Substitutions in a nanobody modelled against a Vibrio DUF3718 protein

The starting design was a 126-residue nanobody (VHH), modelled with its three binding loops against a DUF3718 domain-containing protein from Vibrio.

Target sequence: MKRTFAYLLSILCALPIYAGQTKSNLTIEHLRVRKSVAYIKFSECSYYSRVYLNSEYEKLMYSVATAAALANKRVSVEFNGDDCSKKELELVYIDVLTV

Starting nanobody: QVQLVESGGGPVEAGGSLRLSCAASGRTSSRYFRAWFRQAPGKEREFLSVLLTAFGLTSIADSVKGRFTMSRDPAKITVYLQMNGLKPEDTAVYYCAAVKYLSVRKEGIRVDVYDWGQGTQVTVSS

Folding the sequences together gives this model.
Amino acid sequence: MKRTFAYLLSILCALPIYAGQTKSNLTIEHLRVRKSVAYIKFSECSYYSRVYLNSEYEKLMYSVATAAALANKRVSVEFNGDDCSKKELELVYIDVLTV
Amino acid sequence: QVQLVESGGGPVEAGGSLRLSCAASGRTSSRYFRAWFRQAPGKEREFLSVLLTAFGLTSIADSVKGRFTMSRDPAKITVYLQMNGLKPEDTAVYYCAAVKYLSVRKEGIRVDVYDWGQGTQVTVSS
Repeated sequence: MKRTFAYLLSILCALPIYAGQTKSNLTIEHLRVRKSVAYIKFSECSYYSRVYLNSEYEKLMYSVATAAALANKRVSVEFNGDDCSKKELELVYIDVLTV
Repeated sequence: QVQLVESGGGPVEAGGSLRLSCAASGRTSSRYFRAWFRQAPGKEREFLSVLLTAFGLTSIADSVKGRFTMSRDPAKITVYLQMNGLKPEDTAVYYCAAVKYLSVRKEGIRVDVYDWGQGTQVTVSS
């Protein structure tokens, strides 16, 4: 199997500590879209998570979530915050494993 | 295993258009996560496009944005790559791919491939 990946360019300097929480193997229960914001309810979370649809990467994150839900695939995400016990935490990234 | 069959390649004049097809058989998950790559002589395979086929949404590499469009047949598991305004530098073998892993981050996307098609040659003449 051949892997292709893009390098994340990171500058080796003192970056601020980012206190986001990563959760793996989340199941998407509900998806809702409003004008410029989408909401994702993960079964394993107490509250909806939020994706602002302002940039191409944010729109693609939501599109991946919708495709994963339809394909019955679980996702791994990072929240912009402590965990998904808080209301309307933003997603920072989304990963899907299709196999 | 998924089987991927590309078609629609061939010679074309600069400024011309081609539509590549990728038929797939196998796992249901290959219906939702397909990608196009290309490999020019002496170069690494280059990601072009990923299609989230359940909803017809795509992501396209900046190098071909505005010229290439990925789409699907909603009734079938065939995906297409429409290539317009072709240039000699688009000469390559074009590969359909079944996506194993997709990561979407602010810094970019990562696409890991489960299976490749055999490829179809596109040759763009001056």

Both chains are numbered sequentially, without an antibody numbering scheme. Every structure and outcome here came from computational prediction, not from experiment.

CDR3 lay along the edge of a target strand, with binder K100, L102 and V104 forming backbone hydrogen bonds to target T98, V96 and I94. Binder Y101, S103 and R105 surrounded target D95. CDR1 and CDR2 covered a largely nonpolar helix face running from target L60 to A71.

1. The first variant was L57→T/Y101→F/K106→G/D112→E. In CDR2, L57 had touched target S63. In CDR3, Y101 had hydrogen-bonded to target D95, K106 had rested on target Y57, and D112 had formed a salt bridge with target R3. The modelled interface deteriorated sharply, and the starting sequence remained the working design. The pose shifted, the salt bridge and the Y101 hydrogen bond disappeared, and G106 met target S55 instead of Y57. No single cause could be isolated.

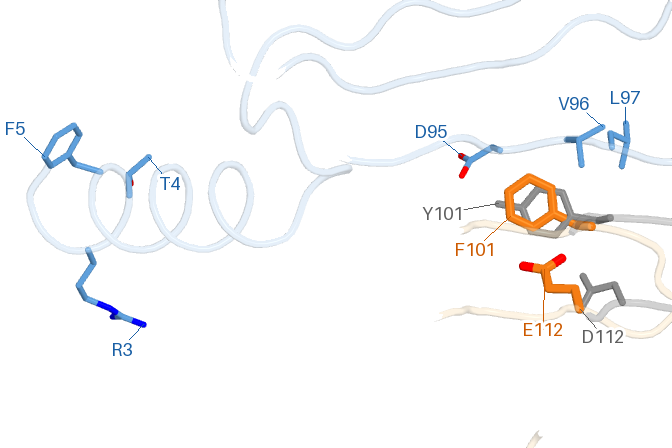
Y101→F/D112→E near target R3, D95 and L97, with old side chains in gray, new ones in orange and target residues in blue. These views use one predicted model apiece and draw its polar contacts as dashes; only those that persist from model to model count as bonds in the text.

2. Y32→L/L57→T replaced a CDR1 tyrosine lying on target L70 and A71, and the leucine on target S63. Predicted binding was improved, and this became the working design. L32 settled against target A67, A71 and T98, while T57 only grazed the helix. Leucine may have fitted better between helix and strand, although the threonine could also have contributed.

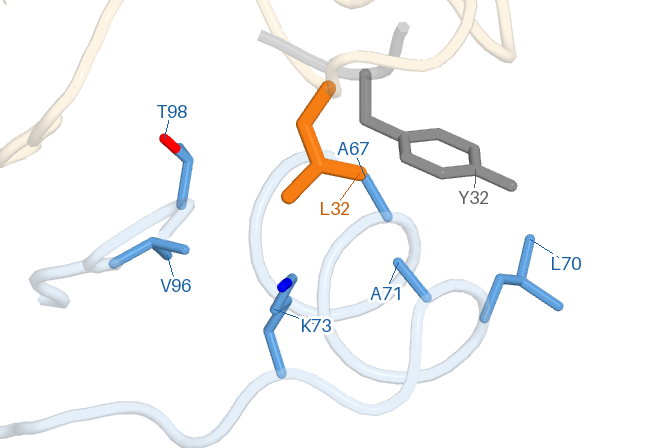
Y32→L among target A67, L70, A71 and T98.

3. S103→V/V104→A altered the serine bonded to target D95 and the valine packed against target L60, M61 and I94. The calculation strongly disfavored the pair, which was discarded. No reliable complex emerged. Removing a hydroxyl beside the aspartate and shrinking a nonpolar anchor could each have been responsible.

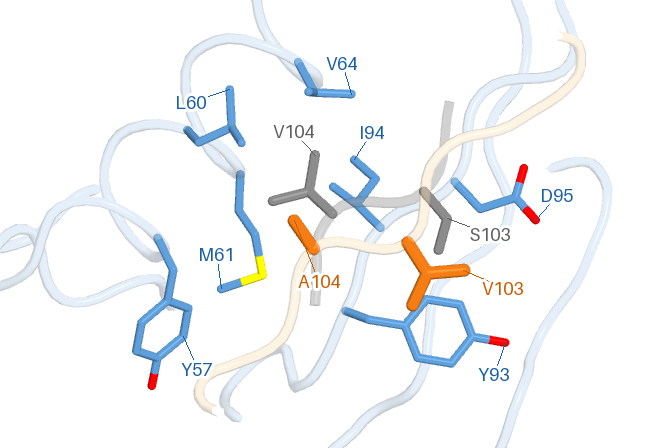
S103→V/V104→A beside target L60, M61, I94 and D95.

4. L52→Q/V104→L changed that valine again, along with a CDR2 leucine lying on target L60, S63 and V64. Predicted binding was greatly reduced, and neither substitution was kept. The nanobody could not be placed with confidence. Glutamine brought a polar group to a greasy surface, and leucine may have been the wrong shape for the valine's site.

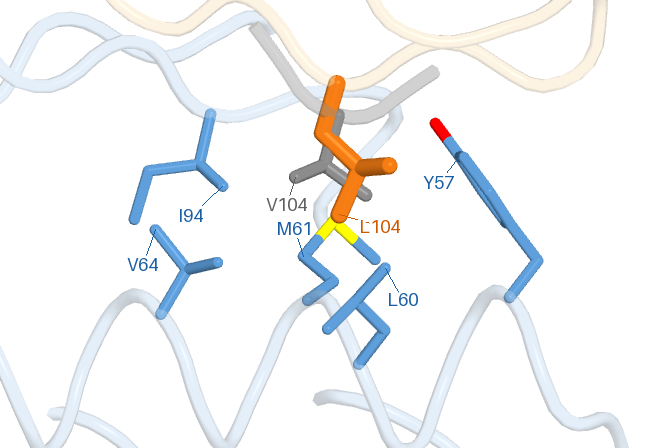
V104→L near target L60, M61, V64 and I94.

5. Y101→F/D112→E removed the hydroxyl bonded to target D95 and lengthened an aspartate that by now had no stable partner. The modelled interface improved, and both were carried forward. F101 packed on target D95 and L97, while E112 stayed unengaged, suggesting that ring packing mattered more than the hydrogen bond. Three substitutions from variant 1 had now been accepted, casting suspicion on K106→G, although the background differed.

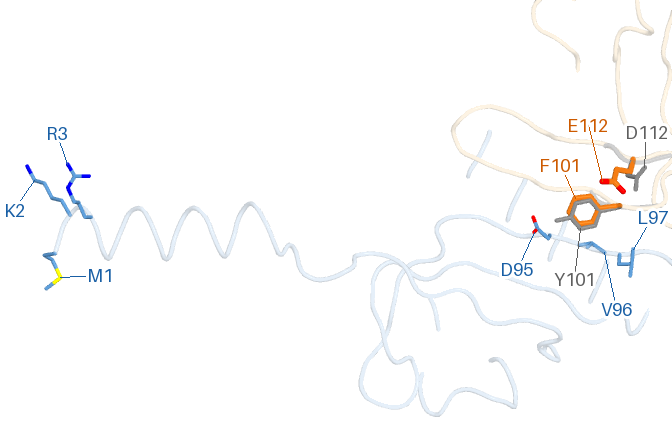
Y101→F/D112→E with target R3, D95 and L97.

6. R31→I/R34→M/A54→S/F55→D replaced two CDR1 arginines without steady contacts, an alanine grazing target L70, and a phenylalanine covering target T66, A67 and L70. The variant was favored by the calculation and became the working design. S54 packed on target A67, but I31, M34 and D55 made no lasting contact. The contacts did not explain the gain, though the phenylalanine was evidently dispensable in this combination.

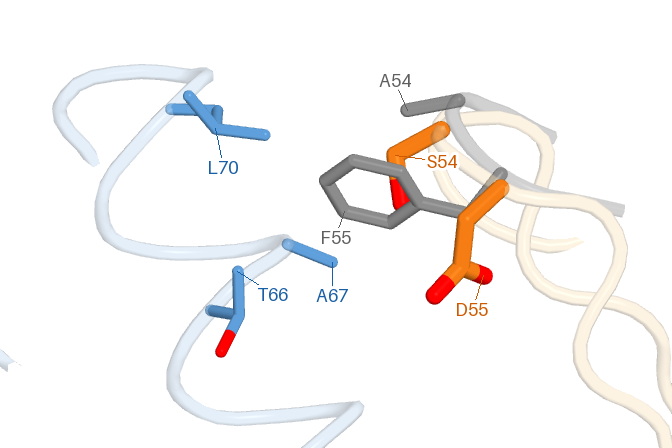
A54→S/F55→D beside target T66, A67 and L70.

7. In R105→I/Y114→H, the arginine had packed on target Y93 and paired with target D95, and the tyrosine had touched target V99. Predicted binding was reduced, so the working design stood. I105 retained Y93 but could form no salt bridge, and H114 scarcely reached target V99. Binder K106 left target Y57 for salt bridges with E58 and E90, which apparently did not compensate.

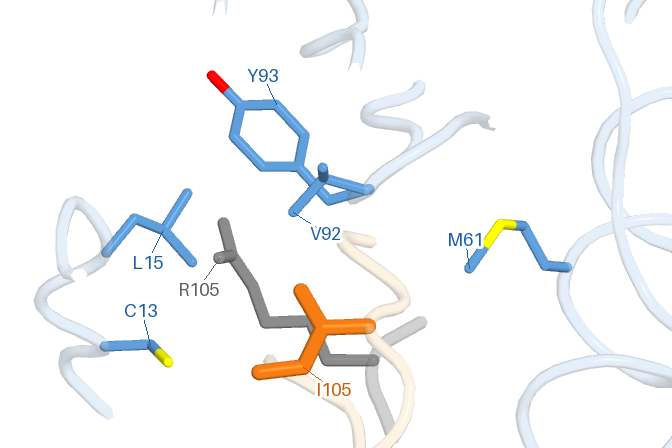
R105→I near target M61, V92 and Y93, with the old binder superposed on the new pose.

8. F33→Y/R105→L changed the same arginine and a CDR1 ring resting on target V96 and T98. The modelled interface deteriorated markedly, and the variant was set aside. Both residues kept their packing partners, but the D95 salt bridge was lost, as were two CDR2 contacts with the helix. A hydroxyl in nonpolar surroundings may have added to the cost.

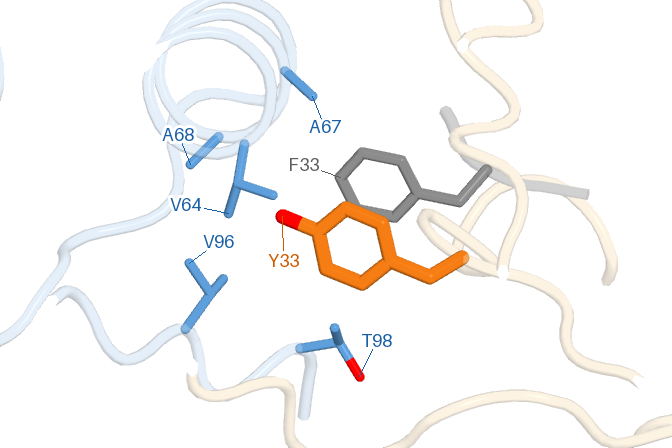
F33→Y among target V64, A67, V96 and T98.

9. E107→D/I109→V shortened two CDR3 residues, of which only I109 had a steady partner, target L60. Predicted binding was essentially unchanged, and the working design was retained. D107 remained free and V109 only brushed L60, suggesting that this contact contributed little.

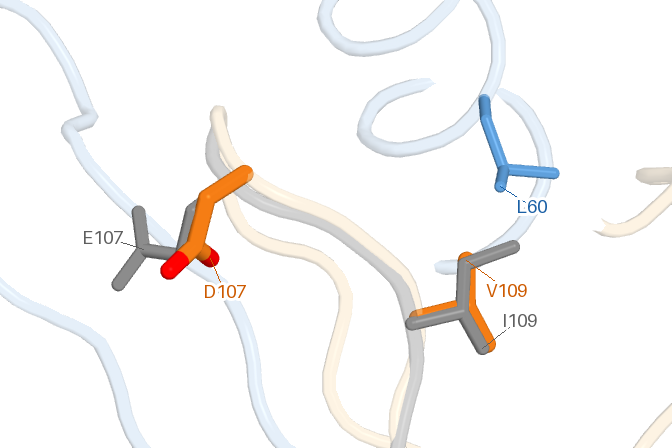
E107→D/I109→V near target L60.

10. F101→M/S103→R replaced the ring on target D95 and L97 and the serine bonded to D95. The calculation disfavored the variant, and it was dropped. M101 kept the same neighbors, while R103 packed on target Y93 and gained a salt bridge to D95. A second arginine at this aspartate apparently could not make up for losing the ring and the compact serine.

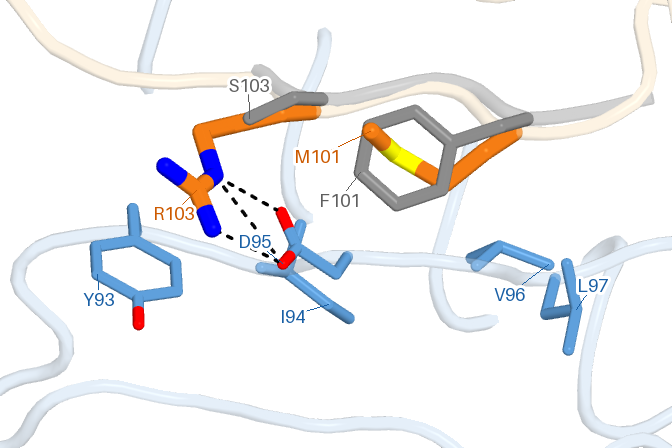
F101→M/S103→R along target Y93, D95 and L97.

11. F33→N/L102→H involved the ring on target V96 and T98 and a leucine that packed on target V64 while pairing with the V96 backbone. Predicted binding fell steeply, and the working design was kept. No dependable pose was found, probably because polar side chains were ill suited to the hydrophobic patch between helix and strand.

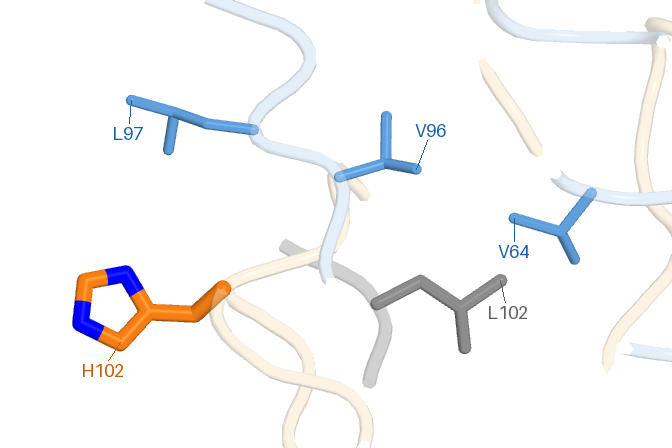
L102→H beside target V64, V96 and L97, with the variant superposed on the earlier pose.

12. L32→F/S54→A/T57→L/L102→I altered residues touching, respectively, target A71 and T98, A67, S63, and V64. The modelled interface deteriorated, and none was adopted. F32 additionally reached target K73, L57 added target L60, A54 lost target A67, and I102 preserved its backbone pairing. Binder F33 moved from target V96 toward the helix, so the added bulk may have disturbed the fit.

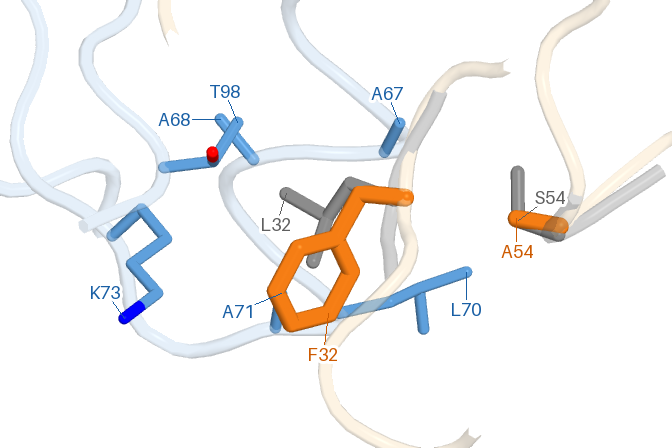
L32→F/S54→A near target A67, L70, A71 and K73.

13. F101→L/R105→I changed the ring on target D95 and L97 and the arginine paired with D95. This variant was disfavored by the calculation and was not retained. L101 kept both contacts, but the salt bridge vanished and binder K106 again turned toward target E58 and E90. The resemblance to variant 7 pointed to the loss of R105 as a shared cause.

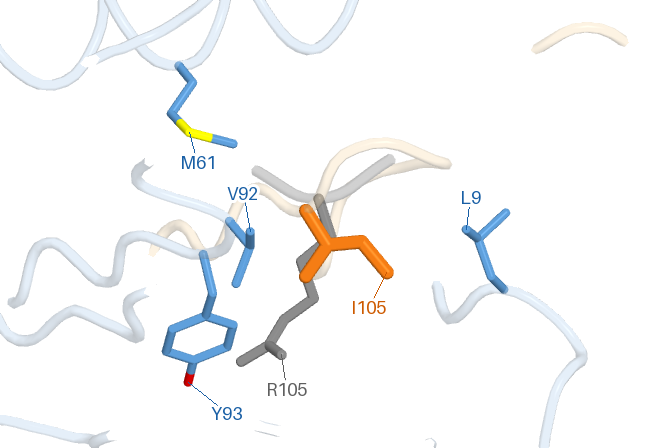
R105→I near target M61, V92 and Y93, with the old binder overlaid on the new pose.

14. L32→S/R105→V/K106→G/Y114→F replaced residues contacting, in order, target A71 and T98, Y93 and D95, Y57, and V99. Predicted binding was severely reduced, leaving the working design in place. The model found no convincing arrangement, plausibly because packing and charge pairing were stripped from several sites at once.

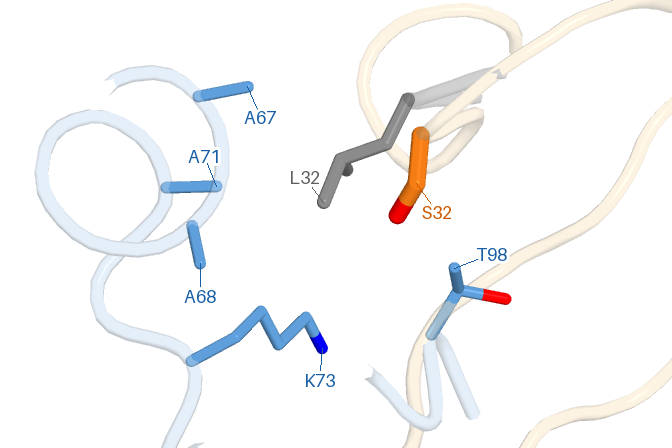
L32→S near target A67, A71 and T98, with the variant overlaid on the earlier pose.

15. L32→R/F101→G exchanged the leucine on target A71 and T98 and the ring on target D95 and L97. The modelled interface deteriorated greatly, and the pair was rejected. R32 kept its neighbors, but G101 made only glancing contact, the pose shifted, and binder V99 lost its hydrogen bond to target T98. Glycine probably both removed packing and loosened the paired strand.

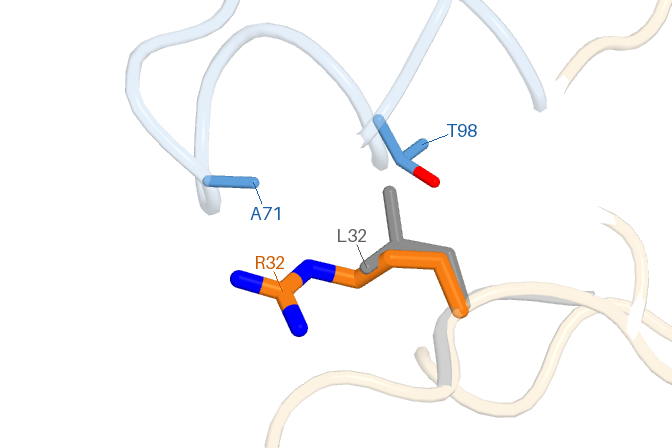
L32→R beside target A71 and T98, with the old binder superposed on the new pose.

16. V99→P/K100→Q/S103→T/Y114→T changed two residues whose backbones bonded to target T98, the serine on target D95, and the tyrosine on target V99. The calculation strongly disfavored it, and the working design stood. Q100 and T103 preserved their hydrogen bonds, but P99, lacking an amide hydrogen, made none. T114 lost contact, and binder R105 lost its salt bridge. Proline may have distorted the strand pairing, though it was not tested alone.

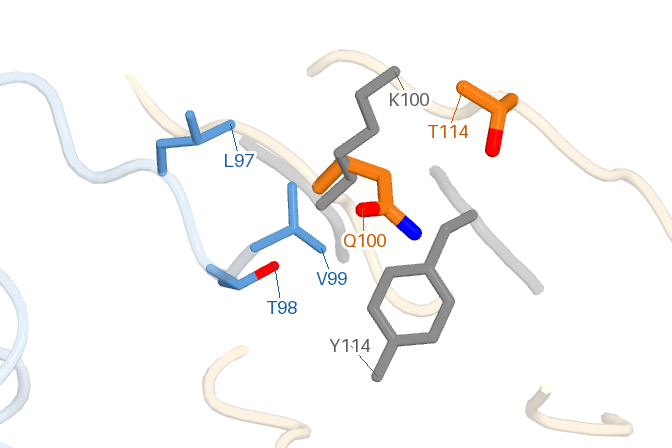
K100→Q/Y114→T near target L97, T98 and V99.

The best design was variant 6, which carried R31→I/Y32→L/R34→M/A54→S/F55→D/L57→T/Y101→F/D112→E. Its interface was confidently modelled, and its predicted binding was far better than that of the start.

Final nanobody: QVQLVESGGGPVEAGGSLRLSCAASGRTSSILFMAWFRQAPGKEREFLSVLLTSDGTTSIADSVKGRFTMSRDPAKITVYLQMNGLKPEDTAVYYCAAVKFLSVRKEGIRVEVYDWGQGTQVTVSS

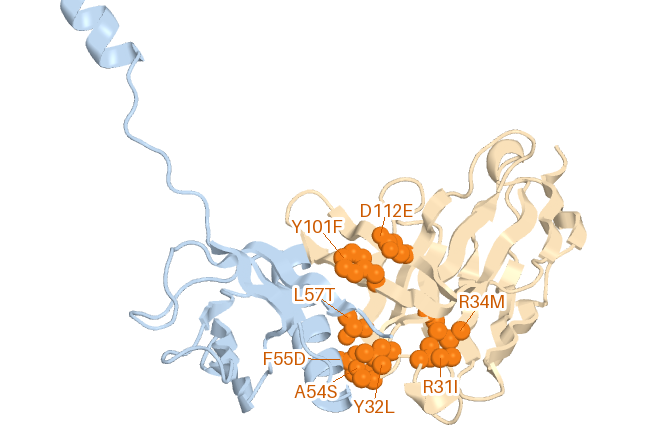
The final complex, with the target in pale blue, the binder in pale orange and side chains differing from the start as orange spheres.

Against this target, the predictions favor a CDR3 whose backbone pairs with target I94, V96 and T98, flanked by nonpolar side chains covering the adjacent helix. On the binder, that means leucine at 32, 52 and 102, valine at 104, and phenylalanine at 33 and 101. Target D95 appears best served by a small hydrogen-bonding serine at binder 103 and an arginine at 105, while binder K106 rests on target Y57. Binder positions 107 and 109 tolerated modest shortening, and 55 needed no ring. The calculations argue against polar groups in the hydrophobic patch, glycine or proline within binder 99–106, and aliphatic replacements for R105. Because every variant combined substitutions, these preferences for individual positions remain inferences.